# Fitting a minibinder to a terminase

An arginine stands out at this site on a terminase from Alphaproteobacteria: acidic, polar and aromatic side chains of a 66-residue minibinder all converge on it. Every complex described here is a computed model, and every binding outcome is a prediction, not a measurement.

Target sequence: MTRLSEMPQATQAGILCNDPQFQKFAATKSGFRGGQFTAQAAAEYLRTTCKIKSRRDLNTDTDAQTNFNALQTEFDAWRGKIASQR

Starting binder: SEADLKRLAKKLKKIVADKGLTDKERLKALMAAEKEVFTVGGASADWQALDDQVSQAIKETLKKMQ

A model of the two together, with the target as the first chain:
């Protein structure tokens, strides 16, 4: 229960939307070029990408879970790219 | 409802501030609060802000447990 990967996906998604790196990733993918991209904006991006209306849907909707898994993979790859560019 | 929003916001503050809870106990209480938000919460901006605050508290608690 203490590892993030063992938590319900809805809980994981909420934590992710509060991650500054994920917020930056979501802003980049959304084409946002302005100032700060908020946790609420990242949550909207996540809901749109996973095709859900609420994070709780990630606990029960297998299509949403598949979309969330793909999103996490894309974010991990993005994090690897920015680390290698230093 | 707005009454539910105020009740859950106060509950979150209490869980975060309660120095008598271990990190494991706090995490359990926060995840229960998250479930309440999913059950009674709406889609308004105020509910989304509370949802974000619960998620942030869970994140911080997990960080302390590592």
């Amino acid at each position: 229960m203490t590892r993030l990967s063992e938590m319900p996906q809805a809980t994981q998604a909420g934590i992710l939307c509060n991650d500054p790196q994920f917020q930056k990733f979501a802003a980049t993918k959304s084409g946002f070029r302005g100032g700060q991209f908020t946790a609420q904006a990242a949550a909207e991006y996540l809901r749109t990408t996973c095709k859900i209306k609420s994070r709780r849907d990630l606990n029960t909707d297998t299509d949403a879970q598949t979309n969330f898994n793909a999103l996490q993979t894309e974010f991990d790859a993005w994090r690897g790219k920015i680390a290698s560019q230093r | 409802s707005e009454a539910d929003l105020k009740r859950l916001a106060k509950k979150l503050k209490k869980i975060v501030a309660d120095k008598g809870l271990t990190d494991k106990e706090r995490l359990k209480a926060l995840m229960a609060a998250e479930k309440e938000v999913f059950t009674v919460g709406g889609a308004s901006a105020d509910w989304q802000a509370l949802d974000d605050q619960v998620s942030q508290a869970i994140k911080e608690t997990l960080k302390k447990m590592q």

That arginine is the target's Arg55, and the binder reaches it from helices 2 and 3. The same helices also cover a stretch of the target running from Met7 to Asn18. Each step makes one replacement in the parent sequence, meaning the best binder design so far.

## Where helices 2 and 3 meet the target

The first step, p.Lys59Tyr, changes a helix 3 lysine that rests against the target's Ile15 and Asn18. Versus the parent sequence, the variant is predicted to bind far better, and it is carried forward. Tyrosine keeps both contacts and adds target Asp19, while binder Leu62 reaches Ile15, although contacts elsewhere with target Thr2, Pro8 and Asn18 drop away. A broad ring probably covers this surface better than a flexible lysine.

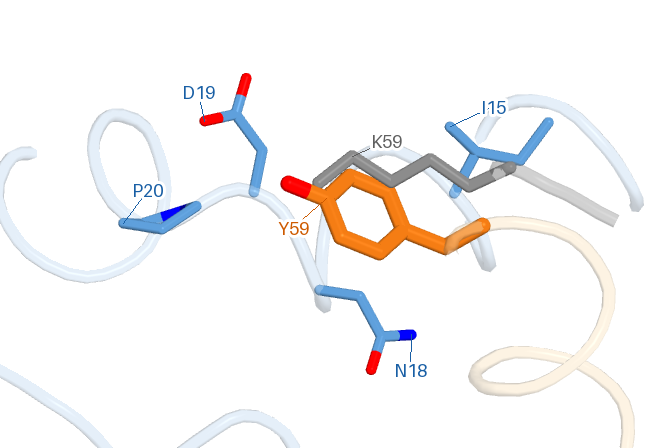
The p.Lys59Tyr replacement, with the old side chain in gray, the new one in orange, and target Ile15, Asn18, Asp19 and Pro20 in blue. In every panel, a dashed line is a polar contact in that particular model; the text goes by what most predictions agree on, which may be fewer bonds.

On helix 2, p.Phe38Glu replaces a residue that lies against target Ala10, Arg55 and Arg56 and makes a backbone hydrogen bond to Arg56. In this variant, the binder's modeled hold is much weaker, so phenylalanine stays. Glutamate touches Arg56 and hydrogen bonds to target Asn59, but loses the other interactions. Even beside arginines, negative charge seems a poor substitute for the ring's packing.

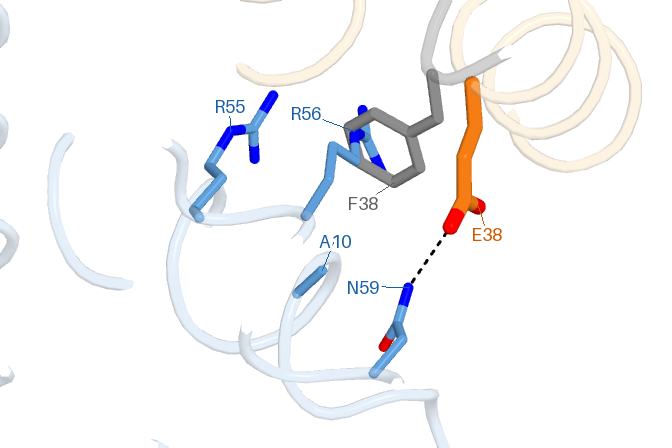
The p.Phe38Glu replacement beside target Ala10, Arg55, Arg56 and Asn59.

Back on helix 3, p.Gln56Glu alters a glutamine that only grazes target Asn18. Following the replacement, the complex is predicted to be about as stable, and the parent sequence stands. Glutamate is just as peripheral, which may be why its charge matters little.

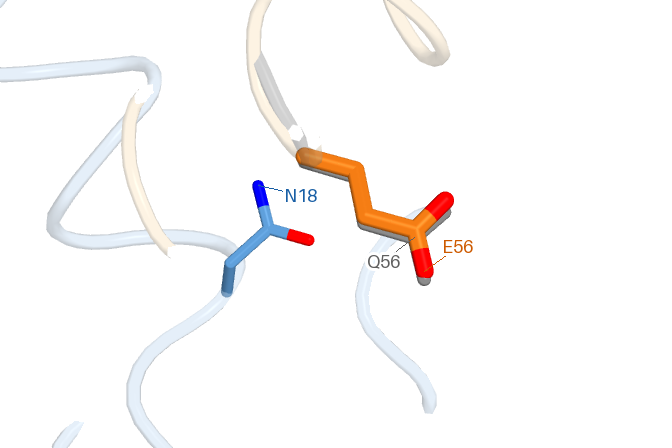
The p.Gln56Glu replacement near target Asn18.

Next, p.Ile58Ala trims a helix 3 side chain that sits against target Thr11 and Ile15. In the models this seems unfavorable to binding, and it is set aside. Alanine reaches only Ile15, and target Arg55 loses its links to binder Glu34 and Ser55 while pairing with Asp52. Isoleucine's nonpolar bulk likely helps seat the helix.

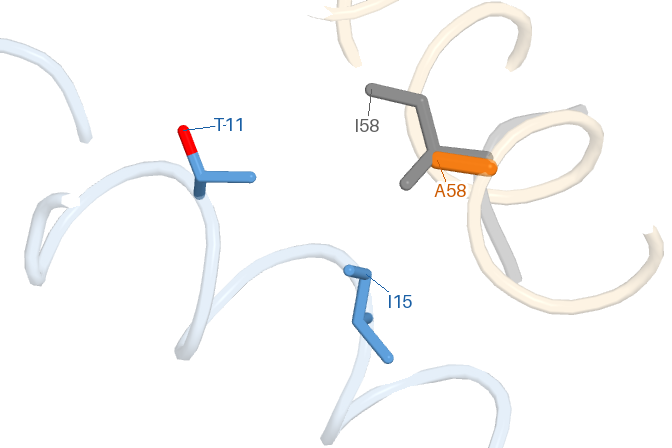
The p.Ile58Ala replacement with target Thr11 and Ile15.

The helix 2 replacement p.Glu34Met removes a glutamate that nestles against target Thr11, hydrogen bonds to it, and forms a salt bridge with target Arg55. The variant's predicted grip loosens, so methionine is not adopted. It hardly reaches Thr11 and makes neither polar interaction, suggesting that this position needs a hydrogen-bonding tip.

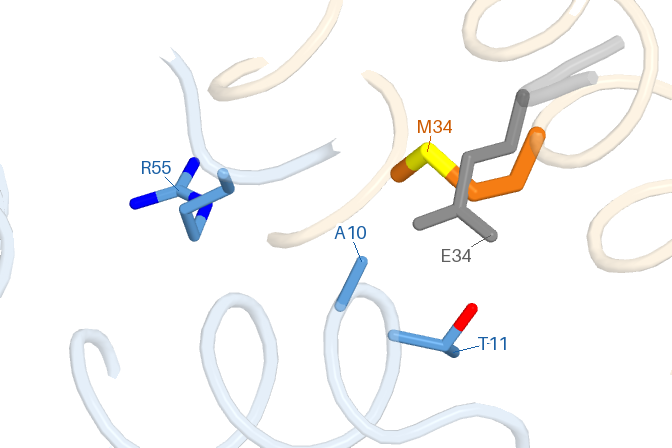
The p.Glu34Met replacement with target Ala10, Thr11 and Arg55.

## Along the face of helix 3

The step p.Gln48Asn shortens a binder glutamine that just brushes target Arg47. Predicted affinity improves, and this variant becomes the parent sequence. Asparagine settles against Arg47, while in the binder's loop Gly41 gains a backbone hydrogen bond to target Arg56 and Ala43 meets target Lys53. Binder Asp51 loses its salt bridge to Arg55, and Tyr59 leaves target Ile15. The shorter amide may let the loop end of the binder sit closer.

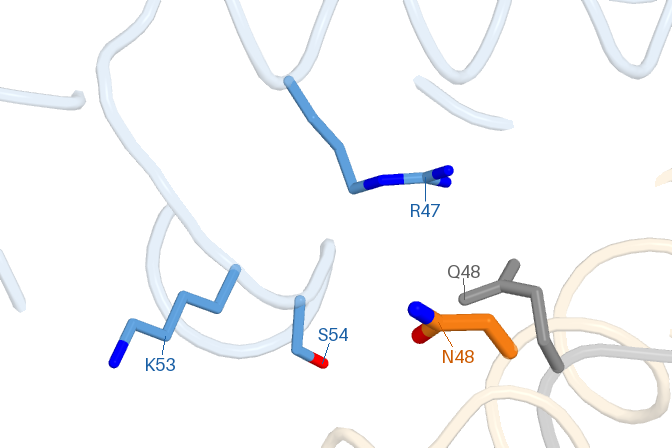
The p.Gln48Asn replacement beside target Arg47, Lys53 and Ser54.

With p.Tyr59Trp, a larger ring replaces the tyrosine now resting on target Asn18. Compared with the parent sequence, the variant is expected to bind about equally well, and tyrosine is retained. Tryptophan lies against the same residue, so either ring appears to supply enough surface.

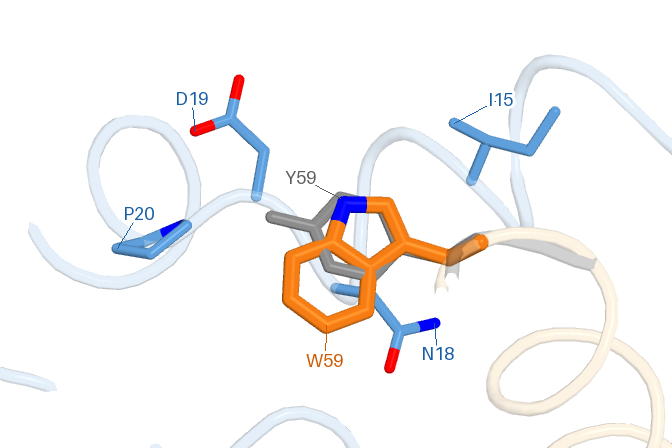
The p.Tyr59Trp replacement with target Ile15, Asn18, Asp19 and Pro20.

One helical turn away, p.Ser55Arg replaces a small binder residue that fits against target Gly14 and hydrogen bonds to target Arg55. The computed hold on the target is far weaker, and serine stays. The models give no reliable placement, so new contacts cannot be described. Plausibly, arginine is too large for the close approach that glycine allows, and it also brings positive charge toward the target's own arginine.

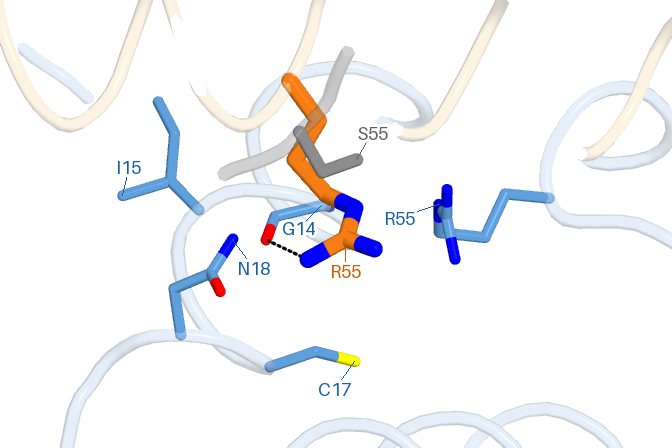
The binder's p.Ser55Arg replacement with target Gly14, Ile15, Cys17, Asn18 and Arg55.

In p.Asp52Trp, a large aromatic takes the place of an aspartate that touches target Gln40. After this change, the modeled complex is much less stable, and the variant is dropped. Tryptophan contacts target Ala39 as well as Gln40, but binder Ser55 switches its hydrogen bond from target Arg55 to Asn18, and binder Ala43 leaves Lys53. The added bulk may shift the binder out of its preferred position.

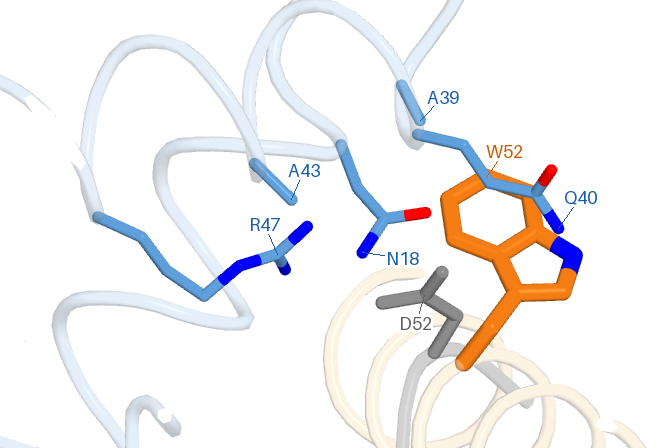
The p.Asp52Trp replacement among target Asn18, Ala39, Gln40, Ala43 and Arg47.

The step p.Gln56Lys puts a positive charge where the binder's glutamine skims target Asn18. It appears inconsequential for predicted binding and is not kept. Lysine also makes only glancing contact. With glutamate giving a similar result, this position looks insensitive to charge.

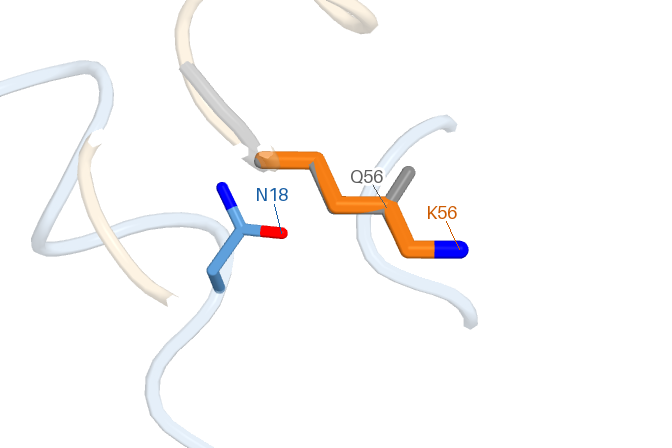
The p.Gln56Lys replacement near target Asn18.

Then p.Asn48Asp turns the binder amide lying against target Arg47 into an acid of similar size. The computed grip loosens, so asparagine remains. Aspartate finds no lasting contact, and binder Ala43 loses target Lys53, although the Asp51 salt bridge to target Arg55 returns. An acid might be expected to suit these basic neighbors, yet the position seems to prefer a side chain that is both short and neutral.

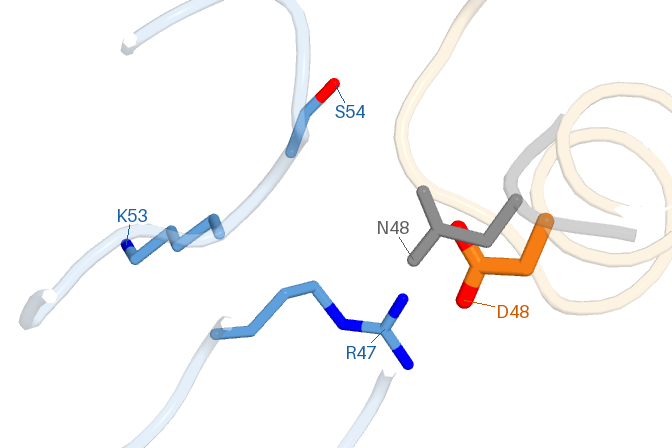
The p.Asn48Asp replacement beside target Arg47, Lys53 and Ser54.

The replacement p.Asp51Ala removes a carboxylate from a residue whose contact in the parent sequence is a backbone hydrogen bond to target Arg55. Predicted affinity is roughly maintained, and the parent sequence is unchanged. Alanine keeps the backbone bond, and binder Asp52 forms a salt bridge with Arg55, perhaps making up for the missing charge.

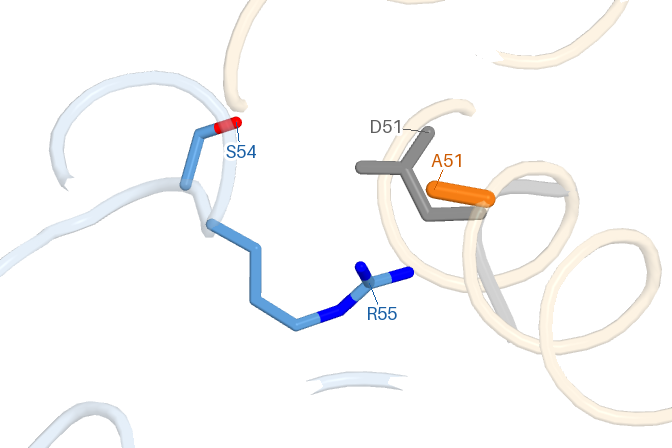
The p.Asp51Ala replacement with target Ser54 and Arg55.

Toward the end of the helix, p.Leu62Ser changes a leucine that leans on target Met7 and Ile15. Against the parent sequence, the variant is predicted to bind worse, so leucine is kept. Serine scarcely meets Ile15 and loses Met7, though binder Tyr59 regains Ile15. A small polar group probably leaves this greasy patch poorly covered.

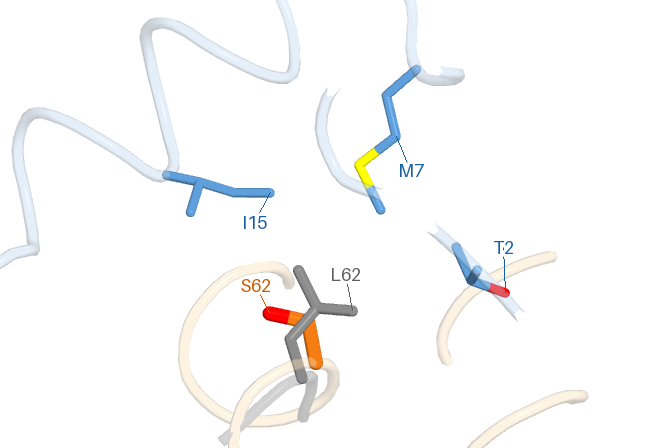
The p.Leu62Ser replacement with target Thr2, Met7 and Ile15.

With p.Asp52Ala, the binder side chain touching target Gln40 shrinks to a methyl group. The variant's modeled hold is weaker, and aspartate stays. Alanine has no consistent partner on the target. Since tryptophan also fares poorly here, moderate size and negative charge near the target's arginines may both matter.

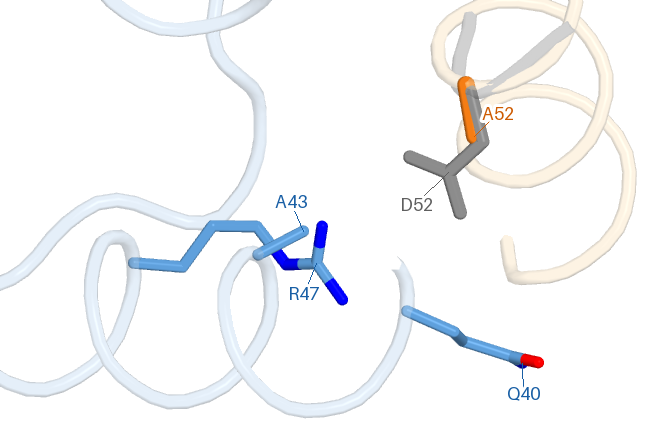
The p.Asp52Ala replacement with target Gln40, Ala43 and Arg47.

## Helix 2 and the target's Thr11

The step p.Glu34Asp keeps the charge but shortens the binder side chain that presses on target Thr11, hydrogen bonds to it, and pairs with target Arg55. Following this replacement, the complex is predicted to be far less stable, and the parent sequence stands. Aspartate retains the hydrogen bond but loses the packing and the salt bridge, while binder Asp51 and Asp52 pair with Arg55 instead. Reach appears to matter here.

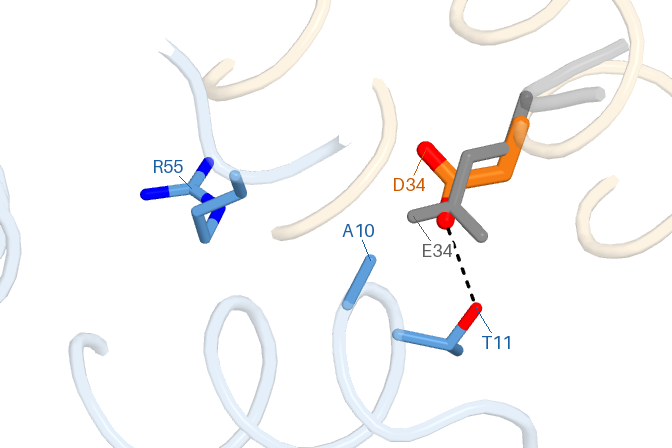
The p.Glu34Asp replacement with target Ala10, Thr11 and Arg55.

At the same position, p.Glu34Gln keeps the length but removes the charge of the glutamate that spans target Thr11 and Arg55. The models suggest this is favorable to binding, and it is carried forward. Glutamine preserves both the packing and the hydrogen bond at Thr11. Arg55 trades its bridge to position 34 for bridges to binder Asp51 and Asp52, and loses its contact with Phe38 and its backbone bond with Asp51. The same exchange of salt bridges occurs with p.Glu34Asp, so it is unlikely to explain the gain alone. It may help only when Thr11 remains fully engaged.

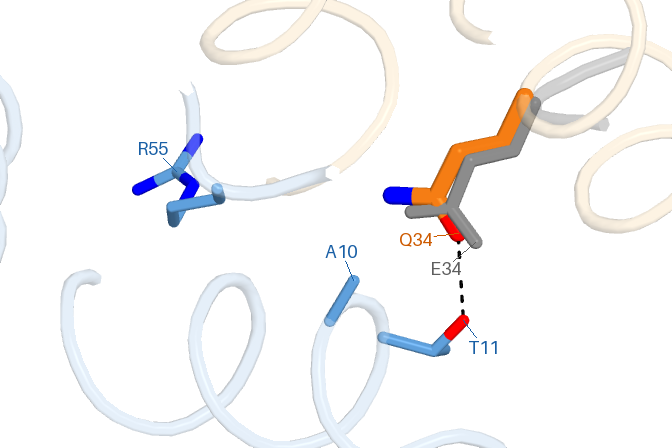
The p.Glu34Gln replacement with target Ala10, Thr11 and Arg55.

## The interface as a whole

The best design overall is p.Glu34Gln + p.Gln48Asn + p.Lys59Tyr. It is predicted to bind far better than the starting binder, and its interface is modeled with confidence.

Final binder: SEADLKRLAKKLKKIVADKGLTDKERLKALMAAQKEVFTVGGASADWNALDDQVSQAIYETLKKMQ

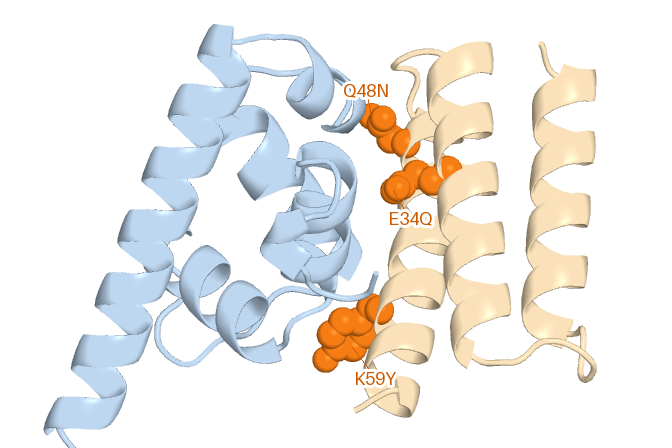
The whole final complex, with the target in pale blue, the binder in pale orange, and the side chains changed by p.Glu34Gln + p.Gln48Asn + p.Lys59Tyr as orange spheres.

The predictions favor a binder with substantial packing groups: Phe38 against target Ala10 and Arg56, Ile58 and Leu62 over the target's Ile15 and Met7 patch, and a tyrosine or tryptophan at position 59 against target Asn18.

They also favor polar side chains of the right length. Binder position 34 does best with a glutamine that both touches and hydrogen bonds to target Thr11, and position 48 with the shorter asparagine, which in the final model meets target Arg47 and the backbone of Lys53. Around target Arg55, the binder's small Ser55 and acidic Asp52 are worth keeping, whereas position 51 tolerates alanine and position 56 accepts either charge.

The models argue against bulky replacements at binder positions 52 and 55, against shrinking 34, 52, 58 or 62, and against losing the polar tip at 34. They also warn against adding acids simply because arginines are near: at binder positions 38 and 48, doing so weakens predicted binding.